# Side-chain recognition between a nanobody and ribosomal protein L30

The target was bacterial 50S ribosomal protein L30: MPLRLQINAVLQSERFLDKMSKKLLITQTKSGIGYKPKAKKTLIALGLRKMNQTVEQNDTPQIRGMIRVVDYLLKVEEA

The starting nanobody, numbered sequentially rather than by an antibody scheme, was: DVQLVESGGGLVQPGGSLRLSCAASGRTFSTLAIGWFRQAPGKAREFVVAILGSGIKFDAVSLEGRFTISRDNAKNTVYLQINSLRPEDTAVYYCASLELSRDSYGRLTGDPDYWGQGTLVTVSS

The predicted pose of the binder on its target:
Amino acid sequence: MPLRLQINAVLQSERFLDKMSKKLLITQTKSGIGYKPKAKKTLIALGLRKMNQTVEQNDTPQIRGMIRVVDYLLKVEEA
Amino acid sequence: DVQLVESGGGLVQPGGSLRLSCAASGRTFSTLAIGWFRQAPGKAREFVVAILGSGIKFDAVSLEGRFTISRDNAKNTVYLQINSLRPEDTAVYYCASLELSRDSYGRLTGDPDYWGQGTLVTVSS
């Protein structure tokens, strides 16, 4: 079985989704290319470096503040 | 742009334990997801366990909890503790960064991105 299929089976399982309680799944839905340095630095601080990448983060005021700076580039989901 | 180096492999007897290390450099470690994989002689590489930047862990269903992953963000290192070693655990163990993304159906997917060189674990009596 390809590694991608092995990994995806776990990432899409109920057991994994249960572990994501109180976590944020943040996906970059638009390119950061051509945006101001503040937006670029904020994406990097969130751990995002390219379109369609997803990171998981704790739901904290600090993370929410970073999301607000670049919210037009993101999709945020509560797991 | 991420470099990963495994260490800690060696020869152990059945029932023994080993701790593998995966040292990372070249990117902000605290947001980096790391997975462990293994390849036994003559077999395809398989997923073992992973840890996300937040500390969330997930493993292959068949491992019965013998593999414990952890991270130390101060040392930019991920650890794999292997307990109750069996001859079938003999393999080259690799760490790799994982990139999470969404597919065209909105489902969460993960892909290994950067790989370490591997460290050999041999379990024999």

Nothing was measured in a laboratory; every structure and outcome here was a computed prediction.

## The binder's loops and the target's charged residues

The first variant changed S to A at position 54, I to V at position 56 and E to D at position 99. Binder S54 had hydrogen-bonded to target E56, binder I56 had rested on target K19, M20 and K23, and binder E99 had formed salt bridges with target R49 and K50. The changes were predicted to diminish binding. No reliable pose emerged, so the cost could not be traced to any one shortened side chain.

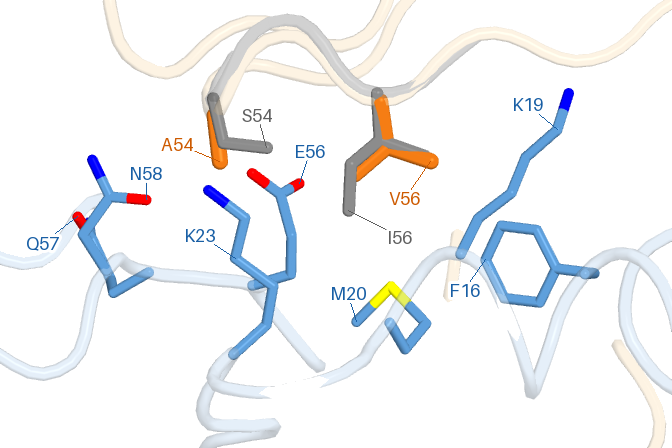
Changes at binder positions 54 and 56 are overlaid on the parent's pose near target K19, M20, K23 and E56, with old side chains gray, new ones orange and target residues blue. Each close-up shows one of several predicted models, with close polar atoms joined by dashes; the description keeps to bonds found in a majority of the models.

R to D at position 27 was paired with S to R at position 54. The old arginine had sat against the like charge of target R49, and the serine had bonded to target E56. Predicted affinity fell. Both new charges looked complementary on paper, but the model could not place the binder with confidence.

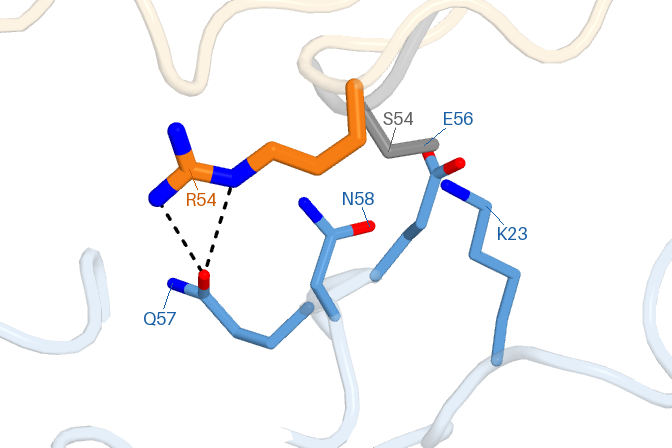
S to R at position 54 is shown with target K23, E56, Q57 and N58.

In CDR3, E to Q at position 99, R to Y at position 102 and L to H at position 108 came together. The first two replaced salt-bridge partners of target R49, K50 and E77, while the leucine had touched target L11 and T54. This variant was less likely to bind, by the model, and its uncertain pose left the cause open.

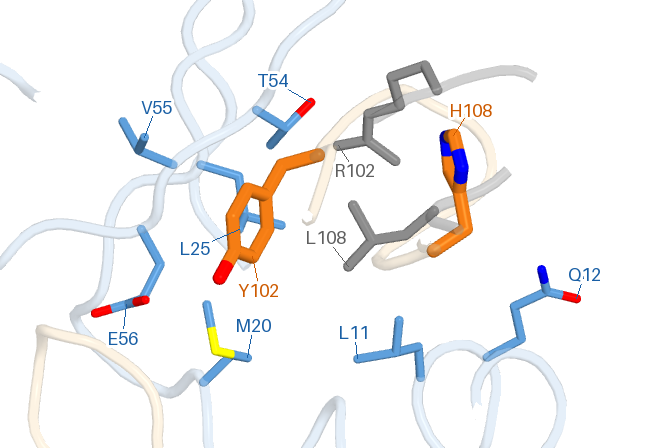
Changes at binder positions 102 and 108 are overlaid on the parent's pose near target L11, Q12 and T54.

## CDR2 and the surface around target F16

G to N at position 53 accompanied I to L at position 56. The glycine had only grazed target E56, and the isoleucine had lain on target K19, M20 and K23. The pair was predicted to boost binding, and this variant became the parent. Binder L56 now also reached target F16, while binder N53 brushed target V55 through Q57. Leucine's shape may have suited the nonpolar patch better, though neither change was tested alone.

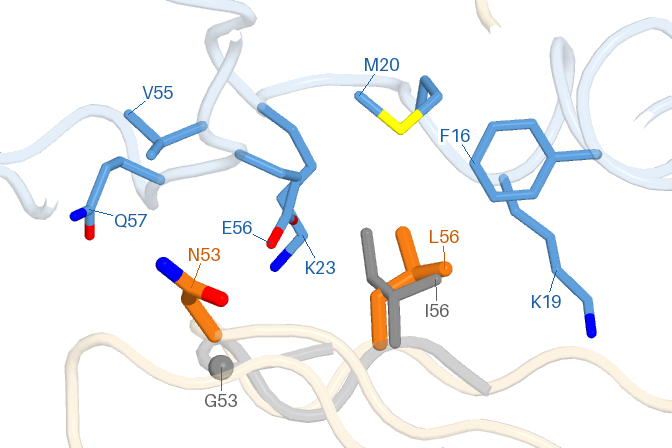
Changes at binder positions 53 and 56 appear with target F16, M20, K23 and E56.

The next variant made T to L at position 31, S to D at position 54 and L to S at position 108. The old residues had contacted, among others, target G47, E56 and L11, respectively. The combination was expected to hurt badly. No dependable structure resulted, but an acid beside target E56 and a lost nonpolar contact were both plausible costs.

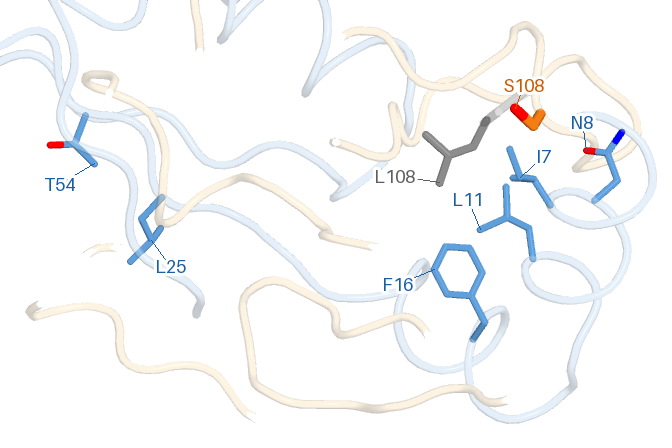
L to S at position 108 is shown with target L11, F16 and T54.

L to V at position 52 shortened a side chain lying on target F16 and E56, and R to L at position 107 replaced one touching target Q12. Predicted affinity fell sharply. With the binder's placement unresolved, the two effects could not be separated.

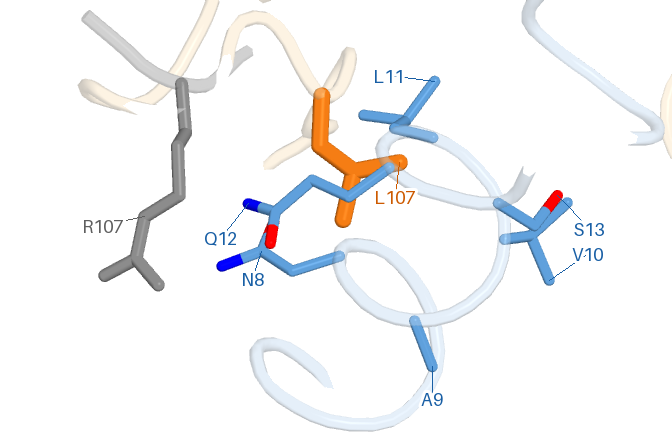
R to L at position 107 is overlaid on the parent's pose near target L11 and Q12.

L to R at position 52, N to Y at position 53 and E to H at position 99 altered the contacts around target F16 and E56 and the salt bridges to target R49 and K50. They were predicted to destabilize the complex greatly. The pose was doubtful, so crowding by the larger CDR2 residues remained a conjecture.

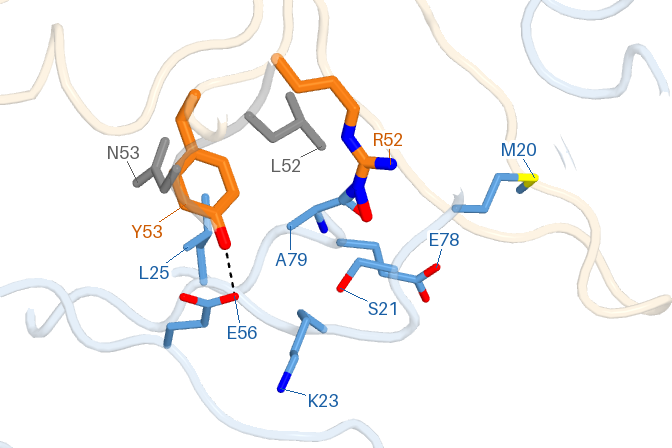
Changes at binder positions 52 and 53 appear with target M20, K23, L25 and E56.

## CDR3 beside target Q53 and T54

E to I at position 99, made alone, removed the acid that had paired with target R49 and K50 and leaned on target Q53. Predicted affinity rose, and the change was carried forward. Isoleucine kept the contact with target Q53, and binder R27 no longer pressed against target R49. Exposed salt bridges often barely repay the cost of shedding water, which may explain why these were dispensable.

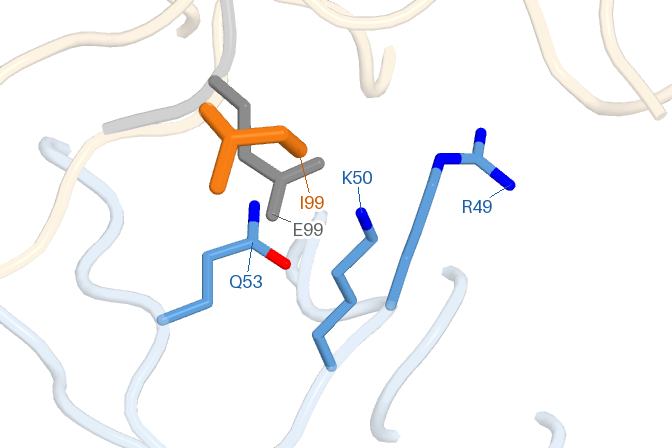
E to I at position 99 is shown with target R49, K50 and Q53.

I to T at position 99 and R to L at position 102 replaced the partners of target Q53 and E77, respectively. Predicted binding was about the same, and the parent stayed. Threonine still met target Q53, and leucine traded the salt bridge for contact with target T54, suggesting that this ion pair was also inessential.

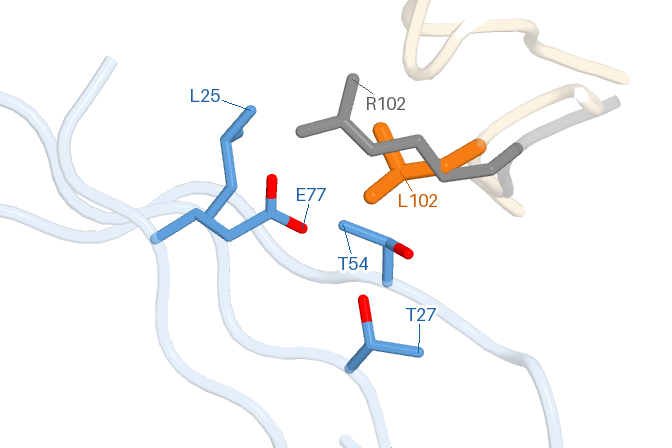
R to L at position 102 appears with target L25, T27, T54 and E77.

## CDR1 and the flanks of CDR2

T to I at position 31, D to L at position 59 and L to N at position 108 followed. The threonine had hydrogen-bonded to target R49, the aspartate had paired with target R15, and the leucine had touched target T54. By the model, this variant was far less likely to bind. It had no trustworthy pose, and any of the polarity reversals could have been responsible.

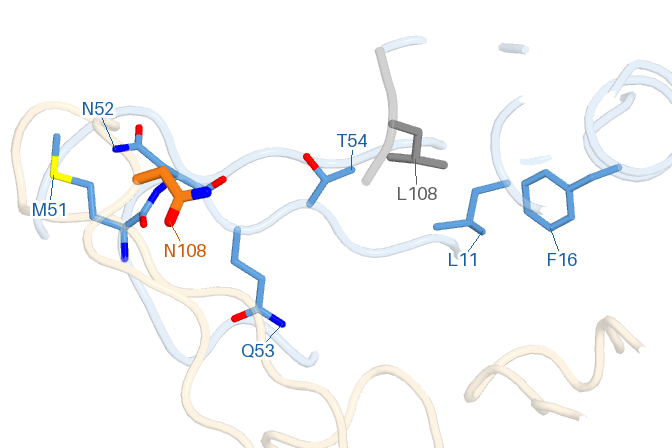
L to N at position 108 is overlaid on the parent's pose near target L11, F16 and T54.

N to D at position 53 altered a residue only lightly touching target L46, G47, E56 and Q57. This single change was predicted to diminish binding severely. No clear arrangement emerged, but because the two side chains are nearly the same shape, repulsion from target E56 was a likely reason.

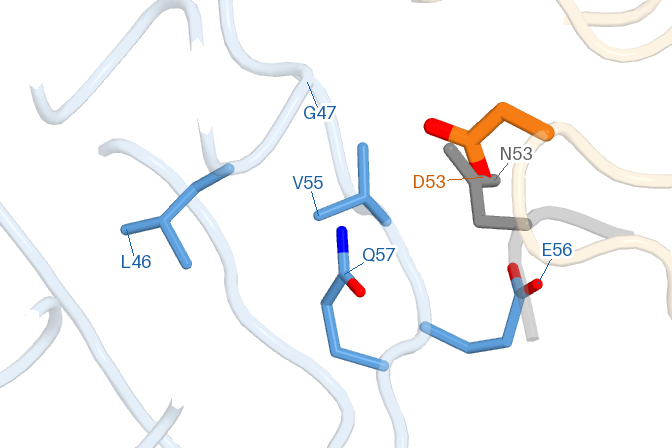
N to D at position 53 is shown with target L46, G47, E56 and Q57.

L to R at position 52 was then made alone, replacing the leucine against target F16 and E56. Predicted affinity fell steeply, and the model found no convincing fit. Despite the nearby acid, this site probably needed nonpolar packing more than a long, charged side chain.

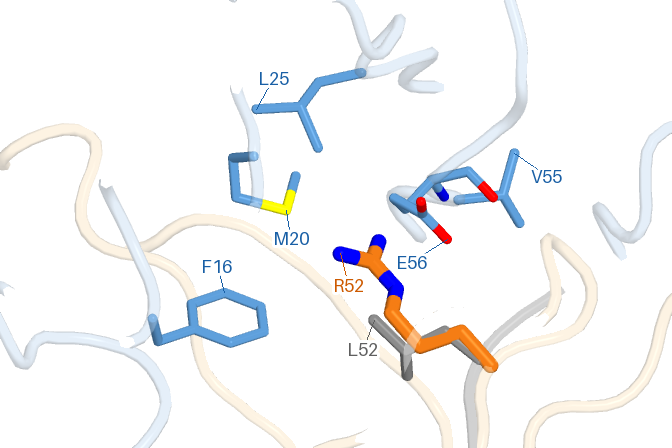
L to R at position 52 is overlaid on the parent's pose near target F16, M20 and E56.

Another variant combined T to F at position 31, D to Q at position 59 and R to V at position 102, replacing polar partners of target R49, R15 and E77. It was expected to hurt greatly. The binder shifted: the phenylalanine met target K30, the glutamine stayed by target R15, and binder L52 left target F16 and E56. The new contacts apparently did not make up for the disturbance to CDR2.

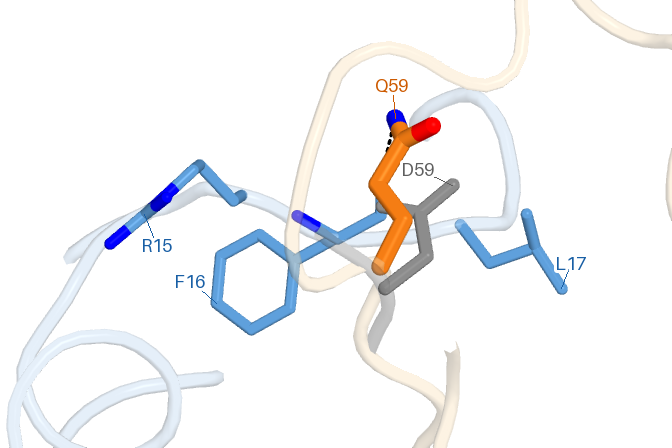
D to Q at position 59 appears with target R15, F16 and L17, with the parent laid onto the new pose.

## CDR1 and the target strand along CDR3

R to P at position 27 replaced a residue with no lasting target contact, and I to Y at position 99 replaced one resting on target Q53. Predicted affinity hardly moved, so the parent was retained. Tyrosine lay against target K50 and Q53, suggesting room for a ring but little reward for it.

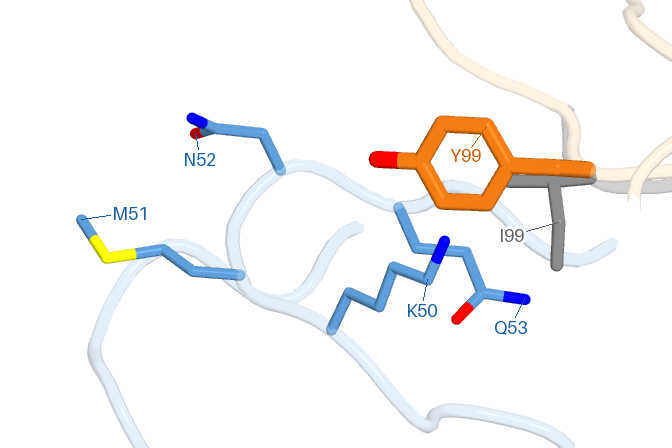
I to Y at position 99 is shown with target K50 through Q53.

A to P at position 33, S to T at position 101 and R to L at position 102 came next. The alanine had made no consistent contact, the serine had skimmed target N52 and T54, and the arginine had paired with target E77. The set was predicted to stabilize the complex and was kept. Binder L102 settled on target T54 and binder I99 reached target K50, although binder D111 lost its salt bridge to target R4. Because the same leucine had appeared in a neutral variant, the proline or threonine may have contributed by restricting the backbone.

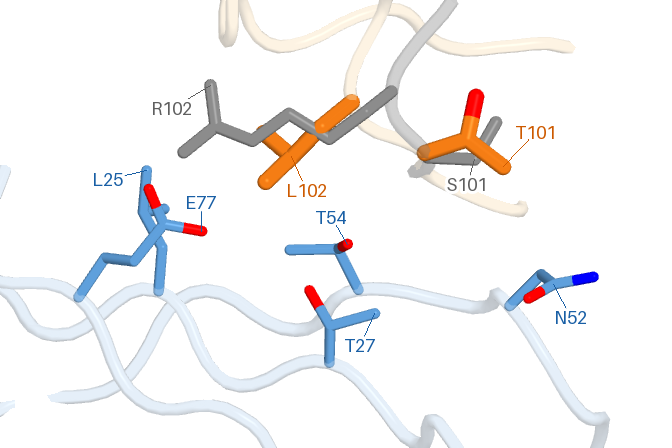
Changes at binder positions 101 and 102 appear with target N52, T54 and E77.

## CDR2 between the target helix and E56

T to N at position 31 was combined with F to A at position 58. In this parent the threonine had no steady partner, whereas the phenylalanine covered target I7, V10, L11 and F16. The variant was more likely to bind, by the model, and became the parent. Alanine touched only target F16, but binder F47 gained target V10, and binder N53 formed hydrogen bonds with target E56. Removing the ring perhaps let its neighbors settle closer, though a role for position 31 was not excluded.

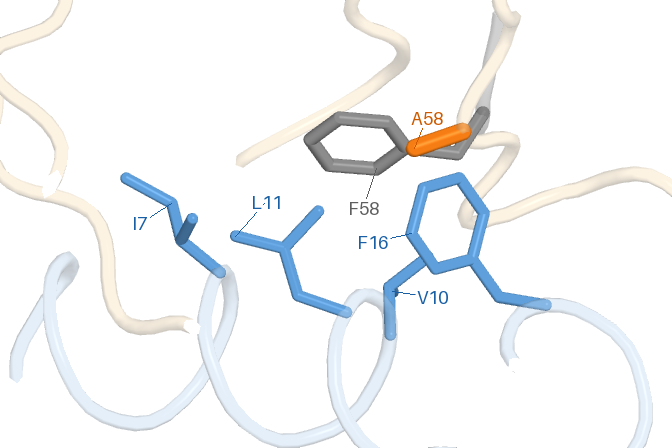
F to A at position 58 is shown with target I7, V10, L11 and F16.

S to G at position 54 removed a side chain that had hydrogen-bonded to target E56 and nestled against target Q57. The change was expected to hurt and was not kept. Glycine preserved the backbone bonds to target E56 and added one to target N58, so the cost probably came from the missing hydroxyl or a looser loop.

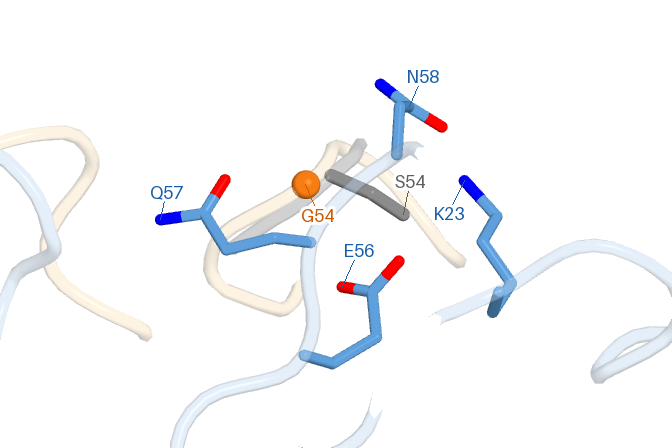
S to G at position 54 appears with target K23, E56, Q57 and N58.

## The interface as a whole

The best design carried N31, P33, N53, L56, A58, I99, T101 and L102. It had a confidently modelled interface and was predicted to bind far better than the start. Its sequence was: DVQLVESGGGLVQPGGSLRLSCAASGRTFSNLPIGWFRQAPGKAREFVVAILNSGLKADAVSLEGRFTISRDNAKNTVYLQINSLRPEDTAVYYCASLILTLDSYGRLTGDPDYWGQGTLVTVSS

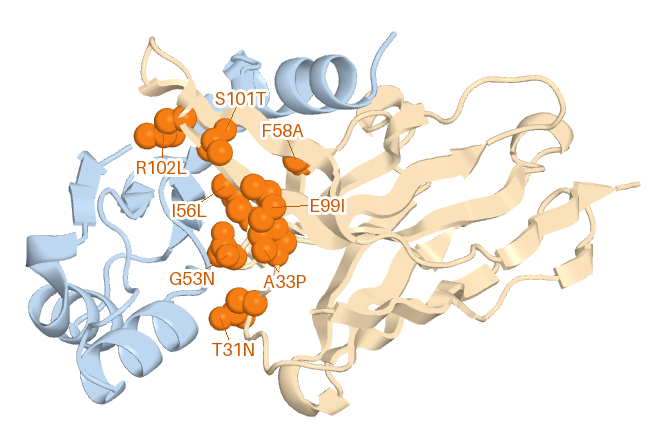
The final complex shows the target in pale blue, the binder in pale orange and the changed side chains as orange spheres.

The predictions favored leucines at binder positions 52 and 56 against the patch around target F16, with neutral hydrogen-bonding residues, binder N53 and S54, beside target E56. In CDR3, binder L100 paired its backbone with target T54, flanked by uncharged side chains at positions 99 and 102, and binder L108 covered target L11. Framework residues F37, F47 and W115 lay on the target's first helix but were never varied.

Single changes argued against arginine at binder position 52, aspartate at 53 and glycine at 54. Polar replacements at 108 and loss of the acid at 59 also fared poorly, though only in combinations. Neither a ring at 58 nor salt bridges from 99 and 102 appeared necessary. Overall, the predictions favored well-fitted nonpolar contacts and neutral hydrogen bonds over matching every charge on the target.